# Nanobody variants against a LysR-family transcriptional regulator

The target was a LysR-family transcriptional regulator from *Catenulispora acidiphila*.

Target sequence, possibly a single domain: MEPLDLRLVWALLAVAEEQSITRAAARLYVSQQTLSAQIQRLERVLGVELLSRSPRGVTLTAAGRELVAYGSGLSTELDELVVRLRAVAAAEEGTMLPA

Starting nanobody, numbered sequentially rather than by an antibody scheme: QVQLVESGGGLVQPGGSLRLSCAASGFTVGTYTMGWFRQDPGKEREFVAALSAFVGRAAYADSVKGRFTISRDNAKNTLYLQMNNPKPEDTAVYYCARSDLIGITRRPEDYDYWGQGTQVTVSS

Folding the sequences together gives this model.
């Protein structure tokens, strides 16, 4: 099984946050075609549909909504981890450095 | 299975307040665009307010702006409509609805699941 690439998850999060494929693509500095391909790759890796298009606009499937909700929580946890790692590093430097 | 159950309707005096609740089951309220609509007998459903999926942007009909507030409580999986300073013209059956669109929509045809409604009556 191909590993899940978190950059693809972030692409889907951008669509949900911007409520627009066009604005999400602009935010990510890619074309709409590239963003759509990233989401299609994510769908292939996961074996489920996440996003669909219709004359009414773009929708998320139930699986897509679950992934967006999970991914938002994961993004927050990773931010907190970075803060913690920086604190650990700073404490180690302070302990090892002369006062 | 998806269910939406409105509650909190009733009689309210003009200038008072009332809070409607919409308990959702079978899905997570915060991950869908949710709306409130209202309907008088013999008329079409009228948009009142909507809250977008995820980010929770709110939109209101001009007739209720500044008086009504849409909100949700994800822990209780419930959508709310706070109705302040209601007027007699706000008298209607109020419906909660869910849309698959990720953004705000004011069109009833974009909402696929509906509650059974709760009556609000504003009297003198």
């Amino acid at each position: 099984m191909e590993p899940l690439d978190l950059r693809l998850v972030w692409a889907l999060l951008a669509v949900a946050e911007e409520q627009s494929i066009t604005r999400a693509a602009a935010r990510l500095y890619v074309s709409q075609q590239t963003l759509s391909a990233q989401i299609q790759r994510l769908e292939r890796v996961l074996g489920v549909e996440l996003l669909s298009r219709s004359p009414r606009g773009v929708t998320l499937t139930a699986a897509g909504r679950e992934l967006v909700a999970y991914g938002s929580g994961l993004s927050t946890e990773l931010d907190e981890l970075v803060v913690r790692l920086r604190a650990v590093a700073a404490a180690e430097e302070g302990t090892m450095l002369p006062a | 299975q998806v269910q939406l159950v409105e509650s909190g309707g009733g009689l309210v005096q003009p200038g008072g307040s009332l809070r409607l609740s919409c308990a959702a089951s079978g899905f997570t309220v915060g991950t869908y665009t949710m709306g409130w609509f209202r309907q008088d007998p013999g008329k079409e459903r009228e948009f009142v307010a909507a809250l977008s999926a995820f980010v929770g942007r709110a939109a209101y009909a001009d007739s209720v702006k500044g008086r009504f507030t849409i909100s949700r409580d994800n822990a209780k999986n419930t959508l709310y409509l706070q109705m302040n300073n209601p007027k007699p013209e706000d008298t209607a059956v109020y419906y909660c609805a869910r849309s698959d669109l990720i953004g705000i929509t004011r069109r009833p045809e974009d909402y696929d699941y509906w509650g059974q409604g709760t009556q609000v009556t504003v009297s003198s």

All structures and outcomes described here were computed from models of the binding interface, not measured.

## Y32M and I102H

In the starting nanobody, Tyr32 of CDR1 lay against target Arg65, and Ile102 of CDR3 against target Gln19, Thr59 and Leu60. The variant carrying Y32M and I102H ranked lower. It could not be placed reliably on the target, so its contacts were unknown. A polar imidazole may have been a poor substitute for isoleucine beside target Leu60, although the loss of the aromatic ring at position 32 could also have contributed.

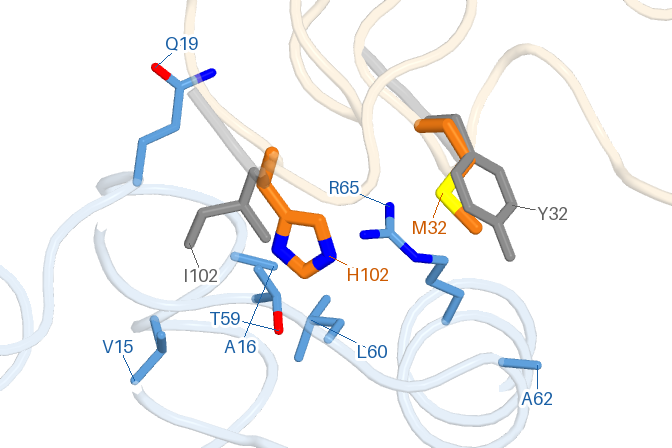
I102H and Y32M, overlaid on the parent pose near target Gln19, Thr59, Leu60 and Arg65, with old side chains in gray, new ones in orange and target residues in blue. Only one of the repeated predictions is pictured each time, with dashes for its possible hydrogen bonds; the text counts only contacts that most of the models share.

## Y32F and G103R

Y32F removed the hydroxyl from the ring resting on target Arg65, while G103R added a long side chain where glycine had only grazed target Gln19. The modelled interface improved, and this variant became the parent sequence. Phe32 kept the contact, Arg103 formed a hydrogen bond to the backbone of target Arg56, and the salt bridge to Arg56 passed from binder Asp110 to Asp112. The new hydrogen bond offered a plausible explanation, but the two mutations were not separated.

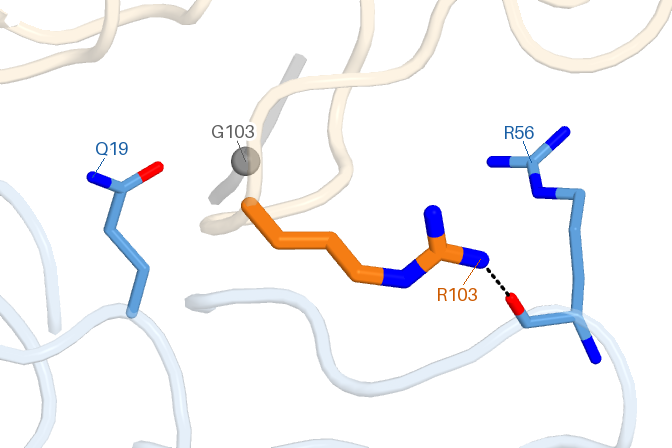
G103R with target Gln19 and Arg56.

## D100E and R103G

Binder Asp100 contacted target Thr59 and made a backbone hydrogen bond to target Arg65. D100E lengthened it, and R103G removed the side chain bonded to target Arg56. The pair was computed to be unfavorable. No dependable pose emerged, leaving open whether the longer acid, the missing arginine or both were responsible.

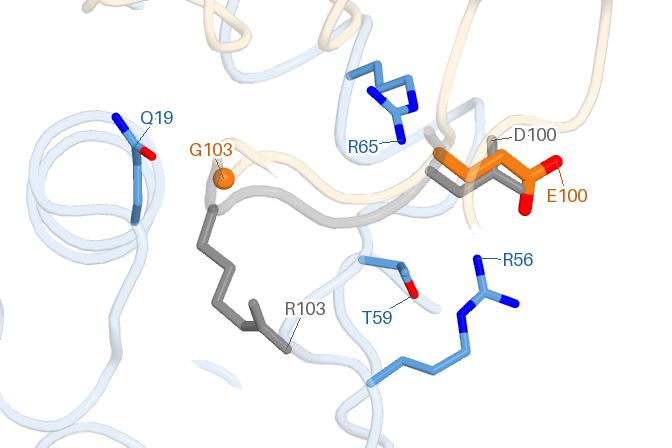
D100E and R103G with target Gln19, Arg56, Thr59 and Arg65.

## R57S

Arg57 in CDR2 donated a hydrogen bond to the backbone of target Glu17. With R57S the ranking was essentially unchanged, and the parent sequence was kept. Ser57 made no persistent contact. Elsewhere, binder Thr31 and Arg103 gained contacts with target Arg65 and Gln19, respectively, while Ile102 lost target Thr59 and the salt bridge returned to Asp110. The bond to Glu17 therefore appeared dispensable.

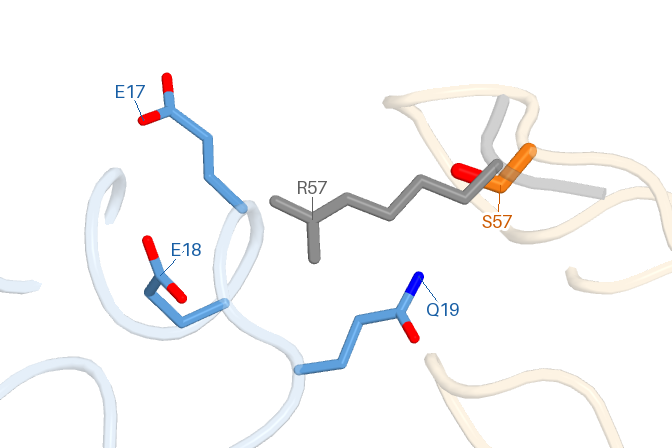
R57S with target Glu17, Glu18 and Gln19.

## R57Q and I102P

R57Q again replaced the arginine bonded to target Glu17. I102P altered a residue that touched target Val15, Gln19, Val58, Thr59 and Leu60 and shared a main-chain hydrogen bond with Val58. The result was a large predicted loss, without a reliable pose. Proline lacks an amide hydrogen and restricts the backbone, so it may have disrupted both the pairing and the packing. Because serine had been tolerated at position 57, Pro102 was the likelier cause.

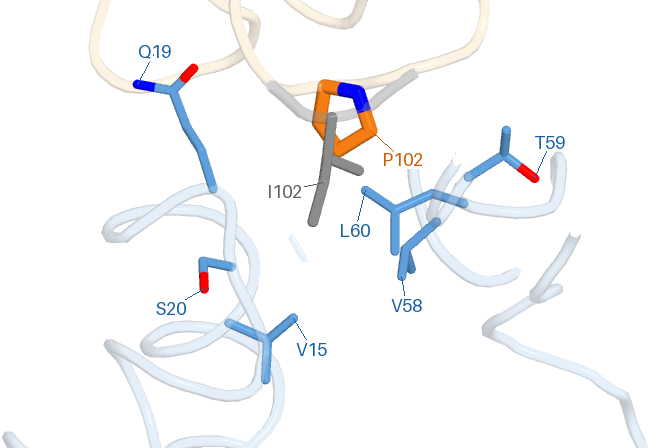
I102P, overlaid on the parent pose, with target Val15, Gln19, Val58, Thr59 and Leu60.

## S52A and R103D

S52A removed a CDR2 hydroxyl in marginal contact with target Gln19, and R103D reversed the charge of the residue bonded to the target Arg56 backbone. This variant ranked far lower, and its binding mode was unresolved. Aspartate is short and cannot donate a hydrogen bond to a backbone carbonyl, which may have mattered more than the small change at position 52.

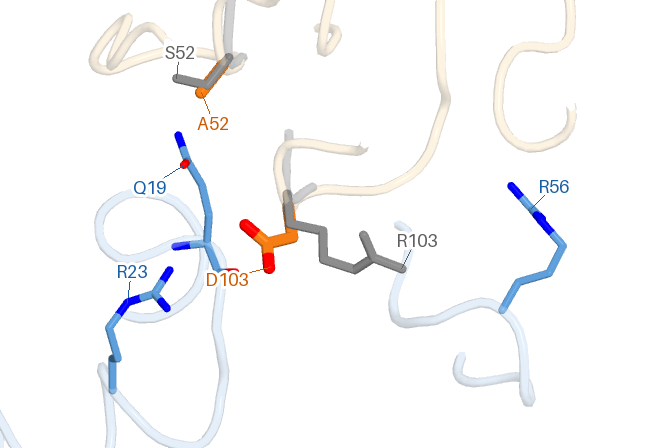
R103D and S52A with target Gln19, Arg23 and Arg56.

## R103G and R107T

R103G took away the hydrogen bond to target Arg56, this time alongside R107T at a CDR3 position with no lasting target contact. The modelled interface deteriorated. Gly103 only brushed target Gln19, Thr107 remained uninvolved, and new packing of binder Ser52 on Gln19 did not compensate. This supported a contribution from Arg103, though an indirect effect of R107T could not be excluded.

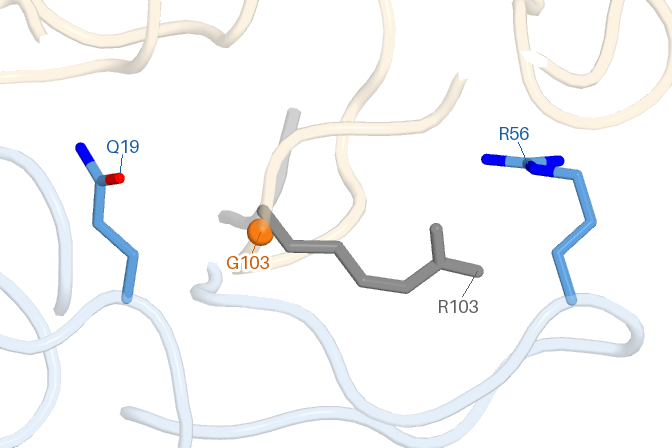
R103G with target Gln19 and Arg56.

## F54D and D100K

Phe54 of CDR2 sat against target Ala16, Leu60, Arg65 and Val68, while binder Asp100 touched target Thr59 and Arg65. Together, F54D and D100K were computed to be strongly unfavorable, and no trustworthy pose was obtained. Both were chemically plausible causes: the first brought a carboxylate to a largely nonpolar patch, and the second put a positive charge near target Arg56 and Arg65.

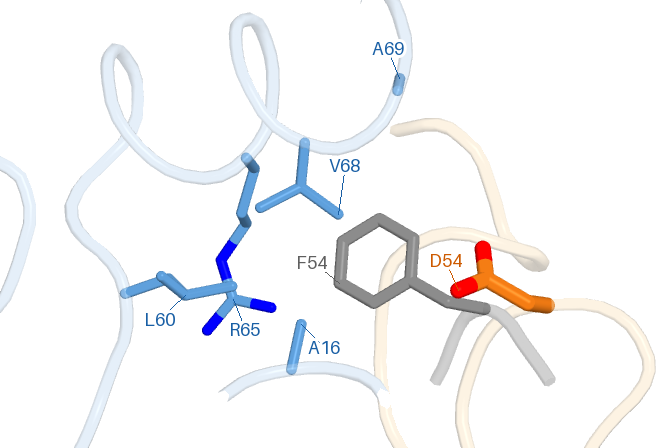
F54D, overlaid on the parent pose, with target Ala16, Leu60, Arg65, Val68 and Ala69.

## F32L and R103E

F32L exchanged the ring on target Arg65 for a branched aliphatic group, and R103E put an acid in place of the arginine bonded to target Arg56. A predicted loss followed, with the pose too uncertain to assign contacts. Like aspartate, glutamate could not replace arginine as a hydrogen-bond donor, but Leu32 may have shared the responsibility.

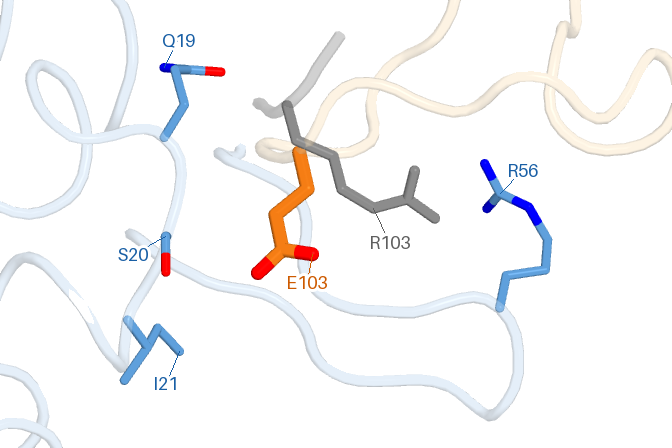
R103E with target Gln19, Ser20, Ile21 and Arg56.

## F54W

F54W enlarged the binder ring that covered target Ala16, Leu60, Arg65 and Val68. The variant ranked about level with the parent sequence and was not adopted. Trp54 retained all four contacts and reached target Ala69. Binder Ser52 settled against target Gln19, and Asp100 and Asp110 replaced Asp112 as salt-bridge partners of target Arg56. The patch apparently accommodated a larger aromatic group without rewarding it.

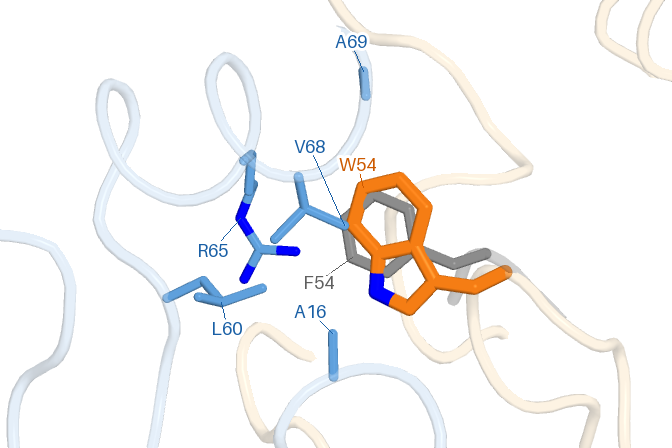
F54W with target Ala16, Leu60, Arg65, Val68 and Ala69.

## F32M and R57W

F32M changed the residue resting on target Arg65, and R57W the one bonded to the target Glu17 backbone. Their combined predicted effect was neutral, so the parent sequence stood. Met32 and Trp57 each preserved the earlier interaction, binder Thr31 added packing on Arg65, and the salt bridge moved from Asp112 to Asp110. A ring thus seemed unnecessary at position 32, which pointed toward His102 as the problem in the first variant.

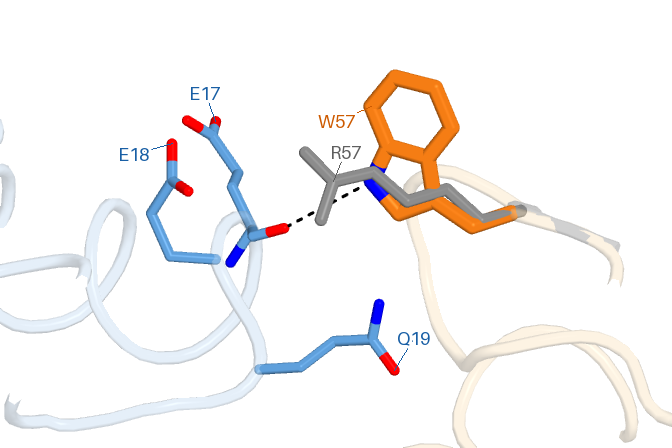
R57W with target Glu17, Glu18 and Gln19.

## V55T and R57T

Binder Val55 packed against target Glu17, whose backbone accepted the hydrogen bond from binder Arg57. Introducing V55T and R57T gave a predicted gain, and both entered the parent sequence. Thr55 still lay against Glu17, Thr57 made only a glancing contact with target Gln19, and binder Thr31 gained packing on target Arg65. Threonine resembles valine in shape, and its hydroxyl may have better suited an acidic neighbor, although neither mutation was tested alone.

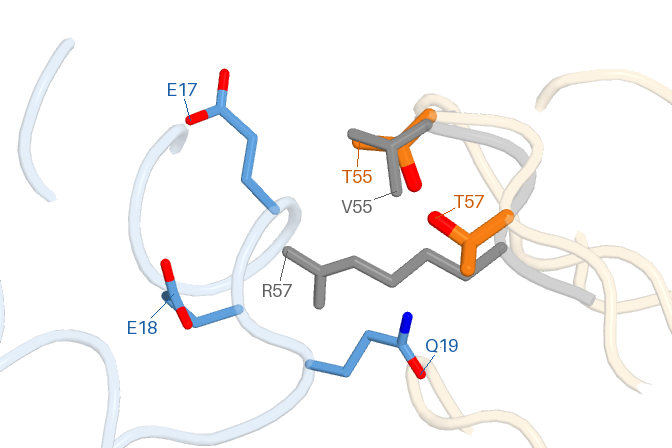
V55T and R57T with target Glu17, Glu18 and Gln19.

## F32L and T55V

F32L altered the contact with target Arg65, while T55V restored valine beside target Glu17. The combination ranked lower. Both new residues kept their partners, but binder Thr31 and Asp100 lost their backbone hydrogen bonds to Arg65, and Asp100 took over the salt bridge from Asp112. Leucine may have supported Arg65 less well than phenylalanine or methionine, or the reversion may have removed a useful hydroxyl.

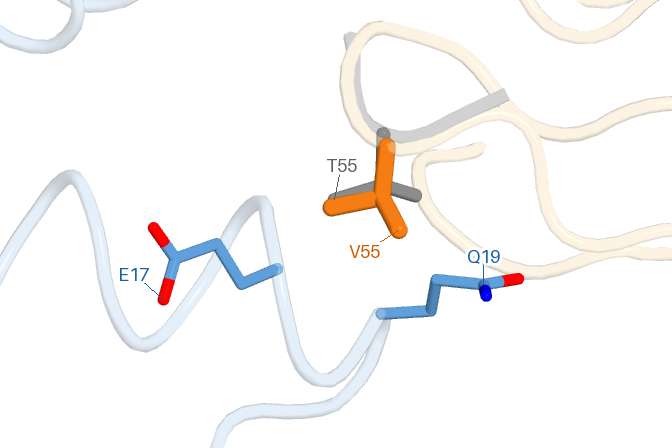
T55V with target Glu17 and Gln19.

## S52A

Binder Ser52, at the fringe of target Gln19, was mutated alone. S52A made no appreciable difference to the ranking and was not carried forward. Ala52 kept the same faint contact, suggesting that the hydroxyl contributed little. Although the parent sequence had since changed, this implicated R103D in the earlier large loss.

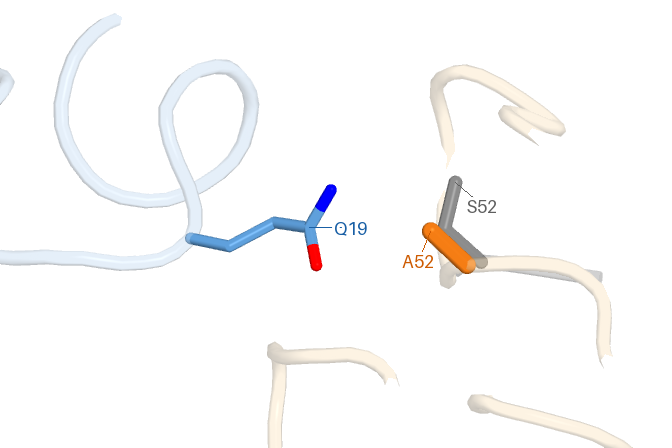
S52A with target Gln19.

## F54S and D110Y

F54S removed the ring from the patch around target Leu60 and Val68, and D110Y replaced a CDR3 residue with a backbone hydrogen bond to target Arg56. The modelled interface deteriorated sharply, and no pose could be assigned with confidence. Serine, like aspartate, would probably have left the nonpolar patch uncovered, although a bulky Tyr110 might also have disturbed the loop.

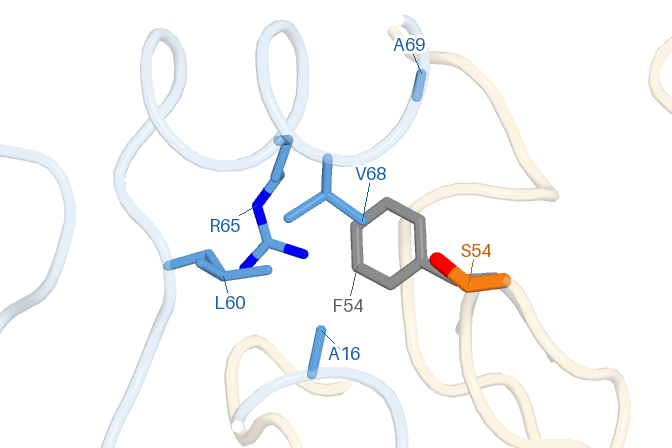
F54S with target Ala16, Leu60, Arg65, Val68 and Ala69.

## T33V

Thr33 in CDR1 had no sustained contact with the target. Exchanging its hydroxyl for a methyl group through T33V produced a large predicted gain, and the variant became the parent sequence. Val33 also stayed clear of the target, and the only contact change was the transfer of the target Arg56 salt bridge from binder Asp112 to Asp100. That shift had also occurred in a lower-ranking variant, so the contacts did not explain the gain. Better packing among the binder's own loops was one possibility.

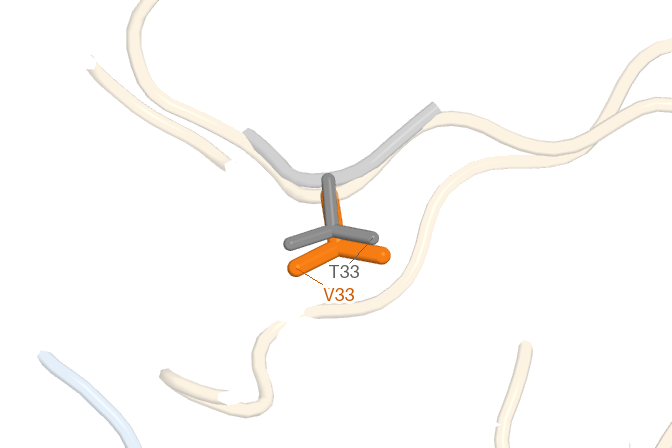
T33V, with no target residue close enough to be drawn.

## S52R and I104W

Binder Ser52 lay at the edge of target Gln19, and Ile104 made a backbone hydrogen bond to the same residue. Enlarging both with S52R and I104W was computed to be highly unfavorable. Arg52 packed against Gln19 and Trp104 kept the hydrogen bond, so no lost contact accounted for the result. Two bulky side chains may have crowded this region or strained the loops.

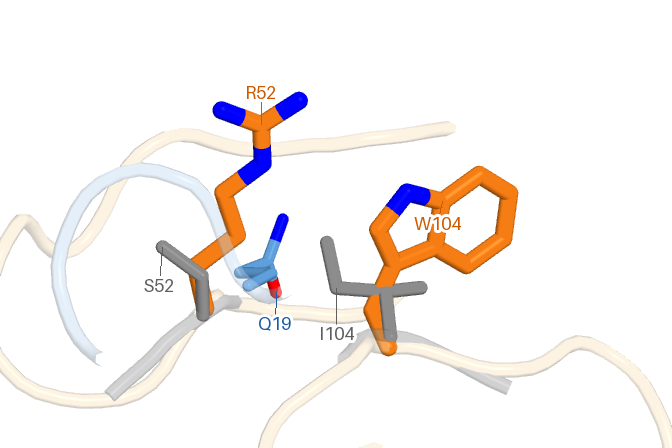
I104W and S52R with target Gln19.

## D100E and L101F

Binder Asp100 now formed a salt bridge with target Arg56 in addition to its contacts with Thr59 and Arg65, and binder Leu101 lay over target Arg56 and Gly57. With D100E and L101F the design ranked lower. Phe101 extended to Thr59, but Glu100 lacked the salt bridge. Binder Thr31 and Phe54 also lost their packing on Arg65, and Asp110 its backbone hydrogen bond to Arg56. The larger side chains probably displaced neighboring interactions.

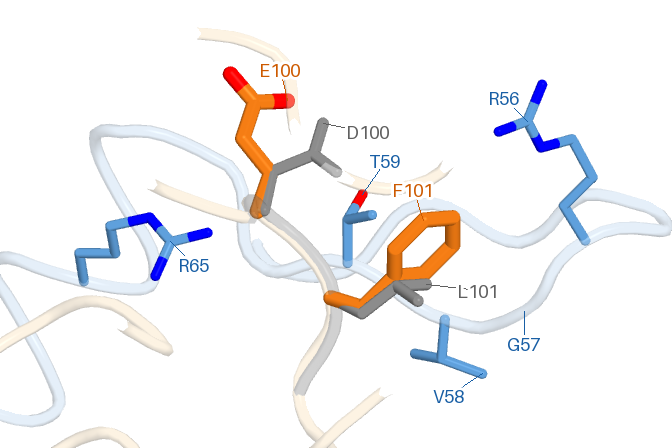
D100E and L101F with target Arg56, Gly57, Val58, Thr59 and Arg65.

## Final design and target preferences

The best design carried Y32F, T33V, V55T, R57T and G103R. It ranked far higher than the starting nanobody, and its interface was predicted with moderate confidence.

Final sequence: QVQLVESGGGLVQPGGSLRLSCAASGFTVGTFVMGWFRQDPGKEREFVAALSAFTGTAAYADSVKGRFTISRDNAKNTLYLQMNNPKPEDTAVYYCARSDLIRITRRPEDYDYWGQGTQVTVSS

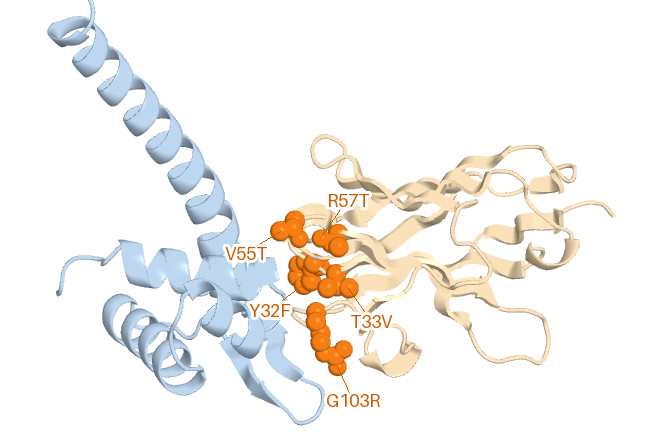
The final complex, with the target in pale blue, the binder in pale orange and side chains that differ from the start as orange spheres.

The predictions favored two main anchors on the binder. One was an aromatic residue at position 54, either phenylalanine or tryptophan, on the patch formed by target Ala16, Leu60, Arg65 and Val68. The other was Ile102, packed along target Val58 to Leu60 with a main-chain hydrogen bond to Val58.

Around these anchors, binder Thr31 and Phe32 supported target Arg65, with methionine tolerated at position 32. Binder Asp100 and Leu101 fitted against target Arg56, and Thr55 lay beside target Glu17. Arginine was preferred at binder position 103, although in the final model it packed on target Gln19 and no longer bonded to Arg56. Position 57 accepted varied side chains and position 52 suited small ones. Valine was strongly favored over threonine at position 33, despite lying outside the contact surface.

The predictions argued against small polar residues at binder position 54, proline or histidine at 102, glycine or acids at 103, leucine at 32, and added bulk at 52, 100, 101 and 104. These cautions came from paired mutations and were therefore less certain for any single position.